Student: The target is a cupin type-2 domain-containing protein, with this sequence: MRDFPEFMKSSLNRISSKEQNTKDIEGYFYNGADGSQMAFWTCHSDRISKKHTHEFVEYMVCVSGQYTVIMNDKEYVLNPGDEILIPKGTEQWGKCIAGTRTIHAFGGKRIHGESES

The binder is a nanobody that starts as: EVQLVESGGGLVQPGGSLRLSCAASGRTDNIIYMAWYRQAPGKGRELVAGIYDDGILDYADSVKGRFTISRDNAKNTLYLQMNSLRPEDTAVYYCVAVSFTRRRPGGGDVRRYIYWGQGTLVTVSS

Here is the predicted structure of the unmutated complex.
């Protein structure tokens, strides 16, 4: 996988840096009909995310590079093909090297839908 | 909580130019995407051009090379320079802004909101 999938690359599926917990990453999301979300991320430089929690389970797979998840005072190093489940409500943060790509499956909405004013 | 006011529409001959402006006011600090959409009579709204808060641009194929979107962050104003106008560009042009909120500090999840202006009419006719 060398680029974002075409089915995700629409104008409203791009994730803004202001919405992200990690600067200088590029991301796109896809909504499941059941209220789940999938997101693809590419880190363009060595980066550390802000500490955060989710109100749903998160499943993550490292596709390329290296992503380290820190939670429960432990480090979990993910090389390509490694996976991790992050339980609902778990305070987490992470770090990645430049070129790292990850796939995330959220058991809920990381980005909630649009509303009209 | 975000108000959008478009201006600059009008009647112009084919081959002419217009510059649309959209002034944003209210809670503008969380705007992550601004765009122009248009709606021709009897048709749905379609994207014309958009700009993300990091400067990435998005253009419909039908306007590439003729239209230029830009944003003046100091004035919270979005612009659309429309050159080489054609009769098929006739439409009401709407300014759109997408904003977000966090559910709480330290939370990873956000909620998006879409705001629409009232529209400005562009007519391209001889």
């Amino acid at each position: 996988m060398r680029d974002f999938p075409e089915f995700m690359k629409s104008s409203l599926n791009r994730i803004s840096s202001k919405e992200q917990n990690t600067k200088d990453i590029e991301g796109y999301f896809y909504n499941g009909a059941d209220g789940s979300q999938m997101a693809f991320w590419t880190c363009h430089s060595d980066r550390i995310s802000k500490k955060h929690t989710h109100e749903f389970v998160e499943y993550m797979v490292c596709v390329s590079g290296q992503y380290t998840v820190i939670m429960n005072d432990k480090e979990y190093v993910l090389n390509p093909g490694d996976e991790i489940l992050i339980p609902k409500g778990t305070e987490q943060w992470g770090k990645c090297i430049a070129g790292t790509r990850t796939i995330h499956a959220f058991g809920g909405k990381r980005i909630h839908g649009e509303s009209e004013s | 909580e975000v108000q959008l006011v478009e201006s600059g529409g009008g009647l112009v001959q084919p081959g002419g130019s217009l510059r649309l402006s959209c002034a944003a006011s209210g809670r503008t600090d969380n705007i992550i995407y601004m765009a122009w959409y248009r709606q021709a009579p009897g048709k749905g709204r379609e994207l014309v051009a958009g700009i993300y808060d990091d400067g990435i641009l998005d253009y419909a194929d039908s306007v590439k090379g003729r239209f230029t979107i830009s944003r003046d962050n100091a004035k919270n104003t979005l612009y659309l320079q429309m050159n080489s106008l054609r009769p098929e560009d006739t439409a009401v042009y709407y300014c759109v802004a997408v904003s977000f909120t966090r559910r709480r500090p330290g939370g990873g999840d956000v909620r998006r909101y879409i705001y629409w202006g009232q529209g400005t009419l562009v007519t391209v006719s001889s």

All structures and binding changes here are computed predictions, not measurements.

The first variant has F to N at position 100, where the binder's CDR3 rests against target K18 and E19. Would that count as affinity maturation?

Tutor: No, it is predicted to erode affinity, so the parent sequence stays. No reliable bound structure emerges, but a small polar amide probably cannot replace a ring lying against the carbon stems of those side chains.

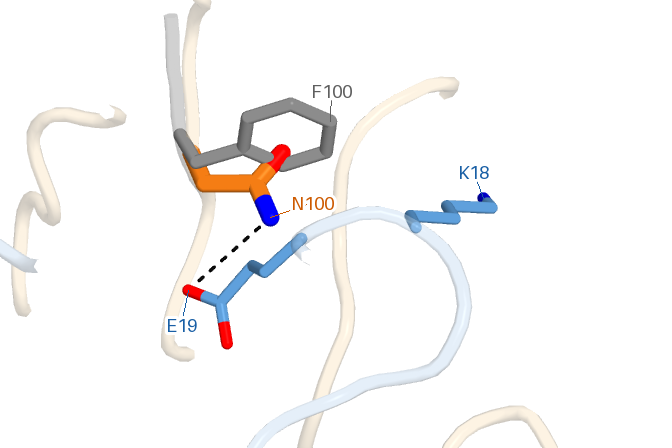
F to N at position 100, with the old side chain gray, the new one orange, and target K18 and E19 blue. The close-ups each come from a single predicted structure, whose polar contacts are dashed; a bond that most other predictions lack is treated as absent in the text.

Student: Next come I to Y at position 32 and D to N at position 58. Binder I32, in CDR1, nestles against target S16, K18 and E19, while D58, in CDR2, grazes target S11. Is binding lower or higher?

Tutor: Much lower in the prediction, and neither edit is kept. The binder's placement is uncertain. Tyrosine may be too bulky there, though its effect cannot be separated from the lost charge at 58.

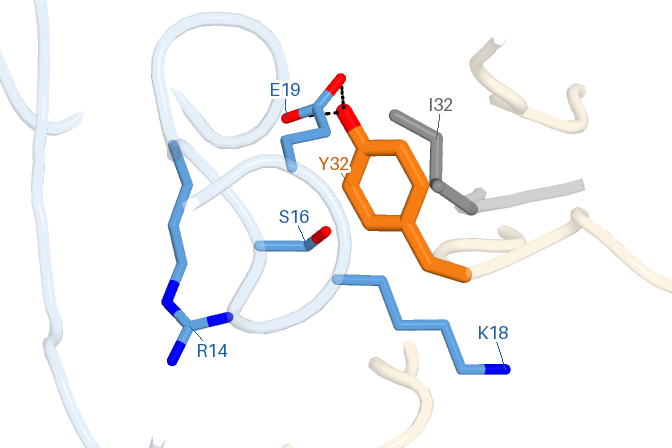
I to Y at position 32, beside target R14, S16, K18 and E19.

Student: Binder D109, in CDR3, leans on target F56. Where does D to A at position 109 land relative to the parent sequence?

Tutor: On par in modelled binding, so it is not adopted. Alanine lies against target R110 instead, and the acidic group seems dispensable.

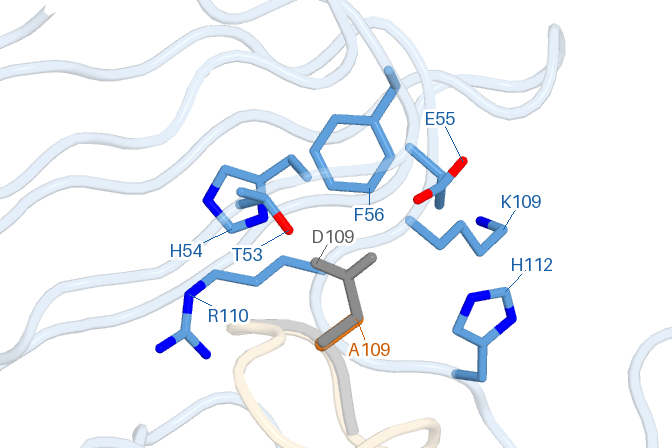
D to A at position 109, near target E55, F56 and R110.

Student: Take V to K at position 110 with R to N at position 112. Binder V110 touches target E19 and I111 and pairs backbones with target R110 and H112. Binder R112 forms a salt bridge with target E19, touches I111, and hydrogen-bonds to the backbone of L12, R14 and H112. Does affinity mature?

Tutor: No, predicted affinity falls sharply, and both edits are dropped. There is no trustworthy pose to inspect. Short, neutral asparagine probably cannot sustain arginine's network, although lysine could also contribute.

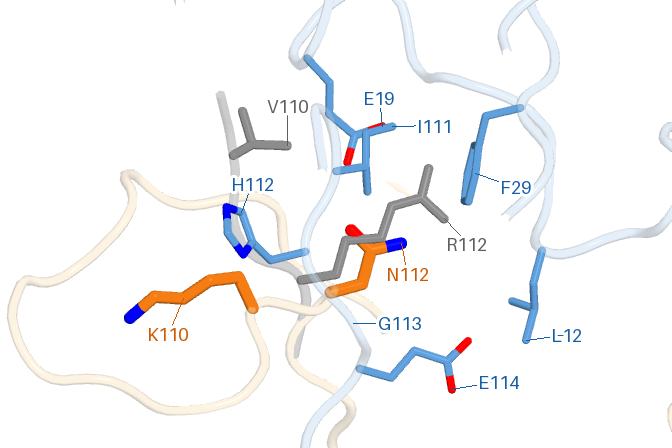
R to N at position 112 and V to K at position 110, overlaid on the parent sequence's pose near target L12, E19, I111 and H112.

Student: Binder D29, in CDR1, hydrogen-bonds through its backbone to target K18. Is binding lower or higher after D to N at position 29?

Tutor: Neither; it is computed to be essentially the same, and aspartate stays. Asparagine keeps the bond, which makes sense for a contact made by the main chain.

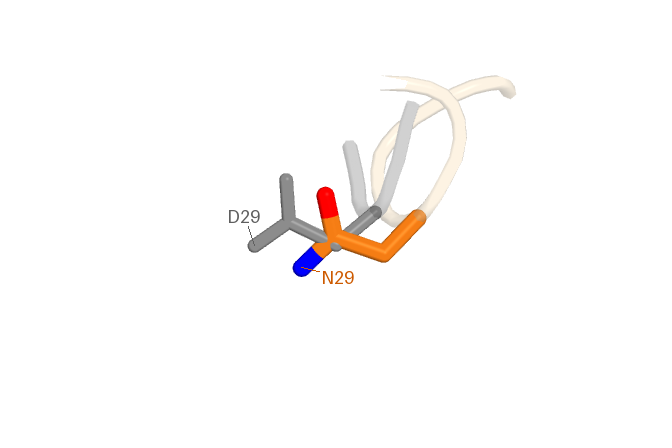
D to N at position 29, with no target residue close enough to draw.

Student: Binder I114, in CDR3, only brushes target E114, and binder Y115 has no steady partner. Where does a variant with I to H at position 114 and Y to Q at position 115 land?

Tutor: Level with the parent sequence in the predictions, so it is set aside. Both positions stay peripheral, which may explain the tolerance. Hydrogen bonds appear from binder I31's backbone to target K18 and from binder R111 to target G113's backbone, without evident benefit.

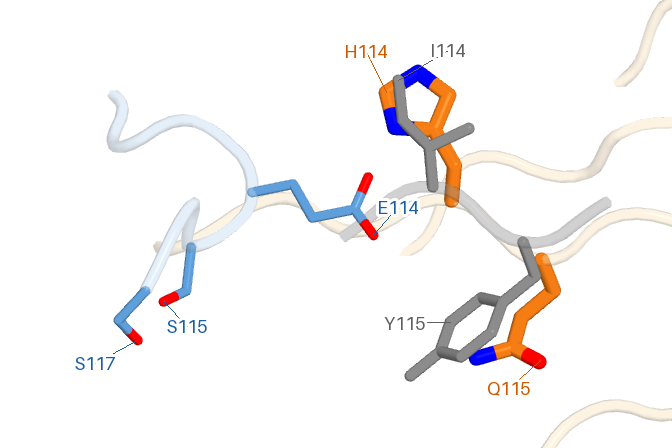
I to H at position 114 and Y to Q at position 115, near target E114, S115 and S117.

Student: Binder I31 skims target K18, and binder G107 skims target N21, H52 and T53. Would I to L at position 31 with G to A at position 107 mature affinity?

Tutor: No, expected affinity stays flat, and the parent sequence stands. Both new residues make only glancing contact. Binder R102 gains a hydrogen bond to target E19's backbone and binder R112 meets target F29, perhaps offsetting a bond lost between binder R104 and target T53.

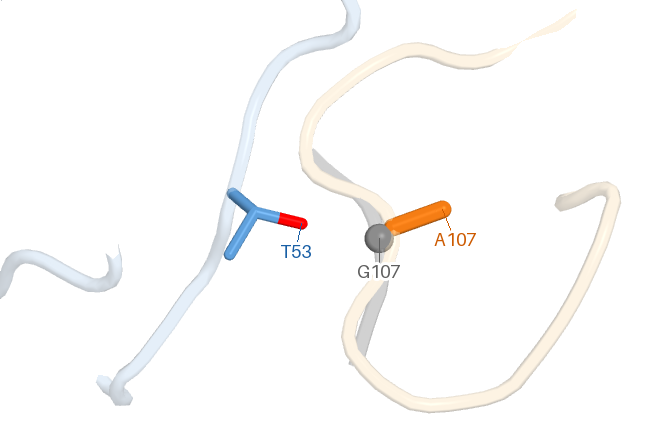
G to A at position 107, beside target T53.

Student: Now I to K at position 32, which lies against target S16, K18 and E19, with I to A at position 56, where CDR2 covers target R14. Does binding go down or up?

Tutor: Far down, as modelled, so both isoleucines remain. No dependable complex is predicted. Lysine might be repelled by target K18, and alanine offers R14 less surface; either could matter.

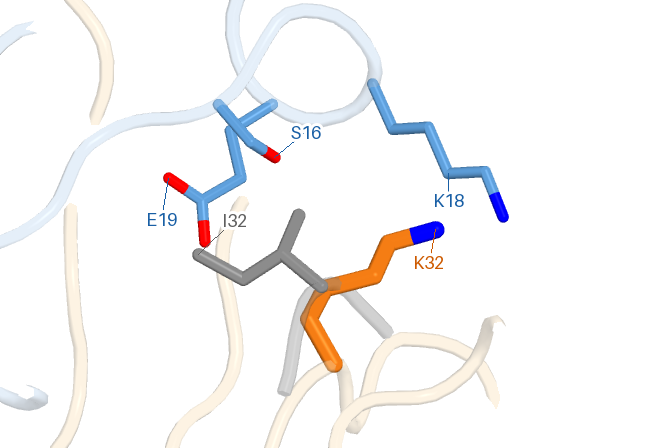
I to K at position 32, near target S16, K18 and E19.

Student: Binder Y33 rests on target L12, and binder V110 on target E19 and I111. How does Y to F at position 33 with V to M at position 110 rank against the parent sequence?

Tutor: About equal in predicted binding, and it is not carried forward. Phenylalanine contacts target S11 and L12, suggesting the hydroxyl is unnecessary. Methionine loses target I111 but keeps E19 and the backbone pairing. Among other shifts, binder Y37 reaches target L12, while binder G106 loses its bond to target T53.

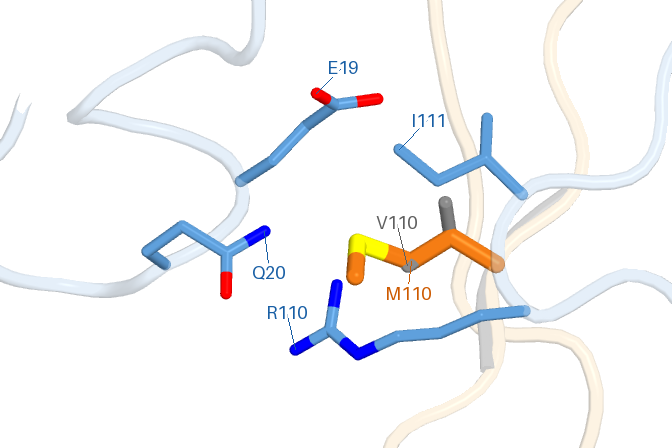
V to M at position 110, near target E19, Q20, R110 and I111.

Student: Consider I to R at position 32, by target S16, K18 and E19, with G to L at position 107, lightly touching target N21, H52 and T53. Is that affinity-maturing?

Tutor: No, computed affinity erodes, and the variant is discarded. Its binding geometry is unresolved. Tyrosine, lysine and arginine at 32 all accompany losses, hinting that a compact hydrophobic residue fits best, but each comes with a second edit.

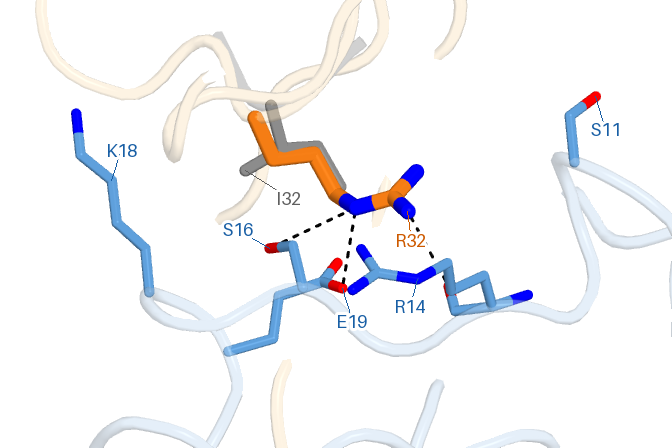
I to R at position 32, near target R14, S16, K18 and E19.

Student: What about G to Q at position 107, at that same light contact, with R to I at position 112, which replaces the salt-bridge partner of target E19? Lower or higher?

Tutor: Predicted binding is far lower, so the parent sequence holds. The variant cannot be placed with confidence. Isoleucine has neither charge nor side-chain hydrogen bond donors, and both variants lacking binder R112 fare very poorly, implicating that loss without isolating it.

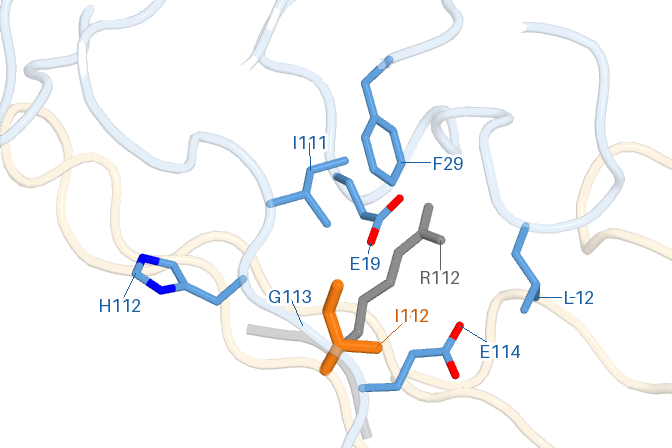
R to I at position 112, overlaid on the parent sequence's pose near target L12, E19, F29 and I111.

Student: Y to F at position 33, over target L12, returns with Y to H at position 52. Binder Y52, in CDR2, lies against target S11 and R14 and hydrogen-bonds to S11's backbone. Where does this variant land?

Tutor: Far above the parent sequence in the predictions, and it takes over that role. Binder F33 contacts target S11 and L12. Histidine keeps the packing but loses the hydrogen bond, while new bonds link binder D58 to target S11 and binder R111 to target G113's backbone. The smaller ring may let CDR2 settle around S11. The earlier neutral variant containing F33 points toward histidine, but the edits could cooperate.

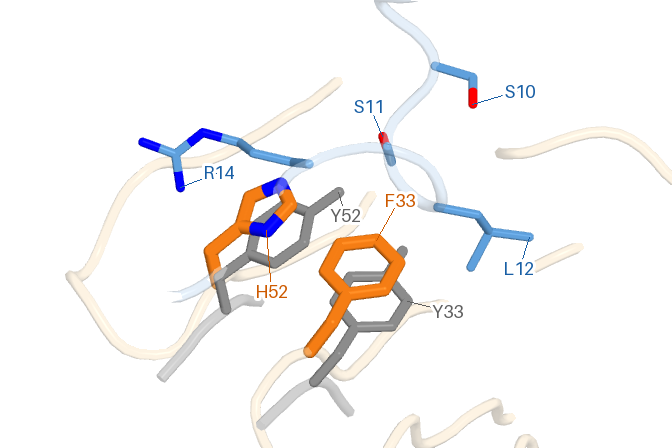
Y to H at position 52 and Y to F at position 33, near target S10, S11, L12 and R14.

Student: In this parent sequence, binder F100 covers target K18 and E19, and binder R103 touches and hydrogen-bonds to target H112. Would F to R at position 100 with R to T at position 103 mature affinity?

Tutor: No, modelled affinity drops steeply, and neither edit is kept. Arginine retains the packing and bonds to target K18's backbone, but brings positive charge close to that lysine. Threonine hardly reaches target H112, and binder G106 and R111 lose hydrogen bonds. Repulsion and lost contacts plausibly both contribute.

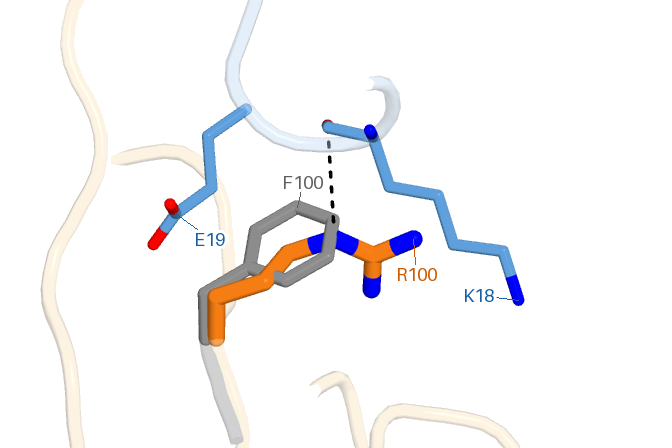
F to R at position 100, beside target K18 and E19.

Student: The backbone of binder G108, in CDR3, hydrogen-bonds to target T53 and R110. Is binding lower or higher after G to P at position 108?

Tutor: Higher, by prediction, so proline joins the parent sequence. It trades those bonds for a backbone bond to target Q20 and sits against target H52 and R110. Binder G106 switches from target T53 to N21, which binder R102 also meets, while binder I32 and D109 lose some packing. Proline probably helps by adding nonpolar surface and stiffening a glycine-rich loop.

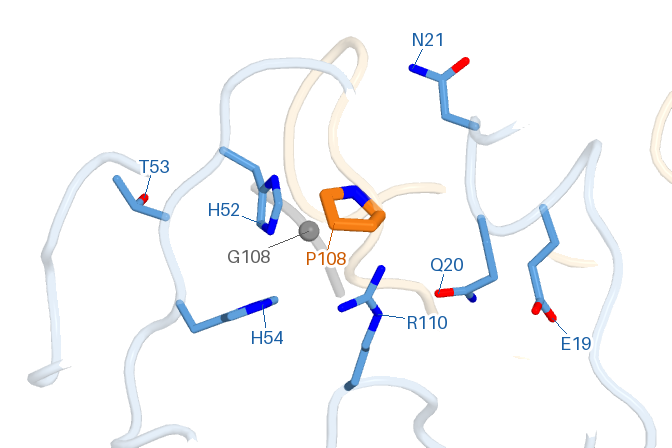
G to P at position 108, near target Q20, N21, H52, T53 and R110.

Student: Binder I56 lies on target R14, and binder V110 touches target E19 and I111 while pairing backbones with target R110 and H112. Where does I to Y at position 56 with V to K at position 110 land?

Tutor: Above the parent sequence in predicted binding, and both edits are kept. The pose shifts. Tyrosine stays on target R14, while lysine exchanges valine's contacts for a hydrogen bond to target E19's backbone. Binder R111, R112 and I114 gain packing against target G113, E19 and E114 respectively, as binder I32 and R102 lose contacts. An aromatic face may suit R14's flat, charged group, but neither edit is isolated. Lysine's acceptance here further suggests that its earlier variant suffers mainly from losing binder R112.

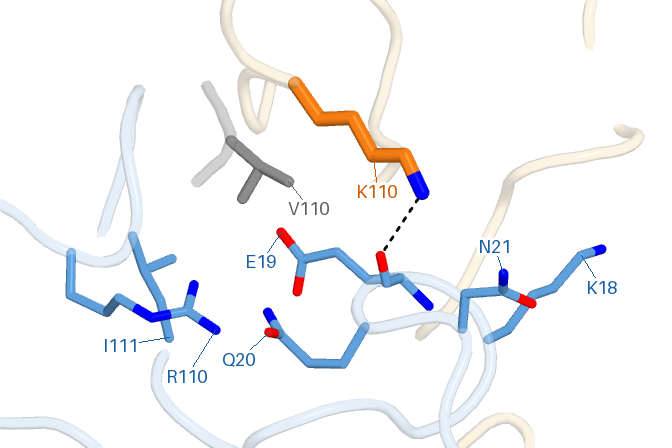
V to K at position 110, near target E19, Q20, R110 and I111.

Student: Which design ranks best overall?

Tutor: The one carrying F33, H52, Y56, P108 and K110. It is predicted to bind far better than the start, with a confidently modelled interface: EVQLVESGGGLVQPGGSLRLSCAASGRTDNIIFMAWYRQAPGKGRELVAGIHDDGYLDYADSVKGRFTISRDNAKNTLYLQMNSLRPEDTAVYYCVAVSFTRRRPGGPDKRRYIYWGQGTLVTVSS

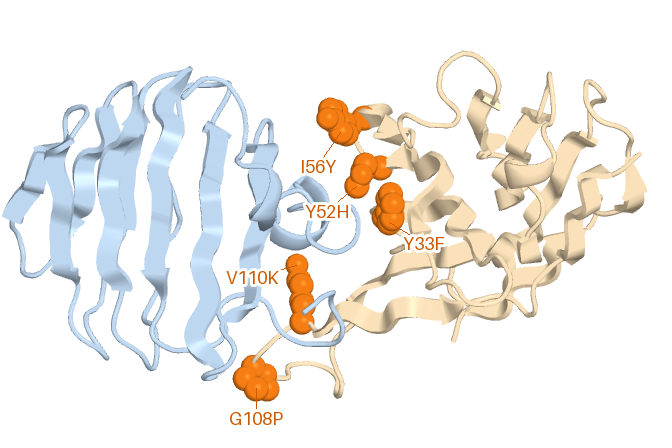
The whole final complex, with the target pale blue, the binder pale orange, and side chains that differ from the start as orange spheres.

Student: What does this target want from a binder?

Tutor: The predictions favor arginine at binder 112, pairing with target E19 and reaching the backbone of L12 and R14. Beside the target's K18 and E19 helix, they favor phenylalanine at binder 100, and apparently isoleucine at 32, against target S16.

Around target S11, L12 and R14, they favor rings: binder F33, H52 and Y56. Binder D54, D53 and D58 add polar contacts to target R14, S16 and S11 respectively. In CDR3, proline is preferred to glycine at 108, while 110 accommodates valine, methionine or, alongside Y56, lysine.

Binder positions 29, 31, 109, 114 and 115 seem indifferent to the edits tried. The predictions argue against a small polar residue at 100 and, less certainly because those edits come in pairs, against replacing R112, enlarging 32, or putting positive charge at 32 or 100, next to target K18.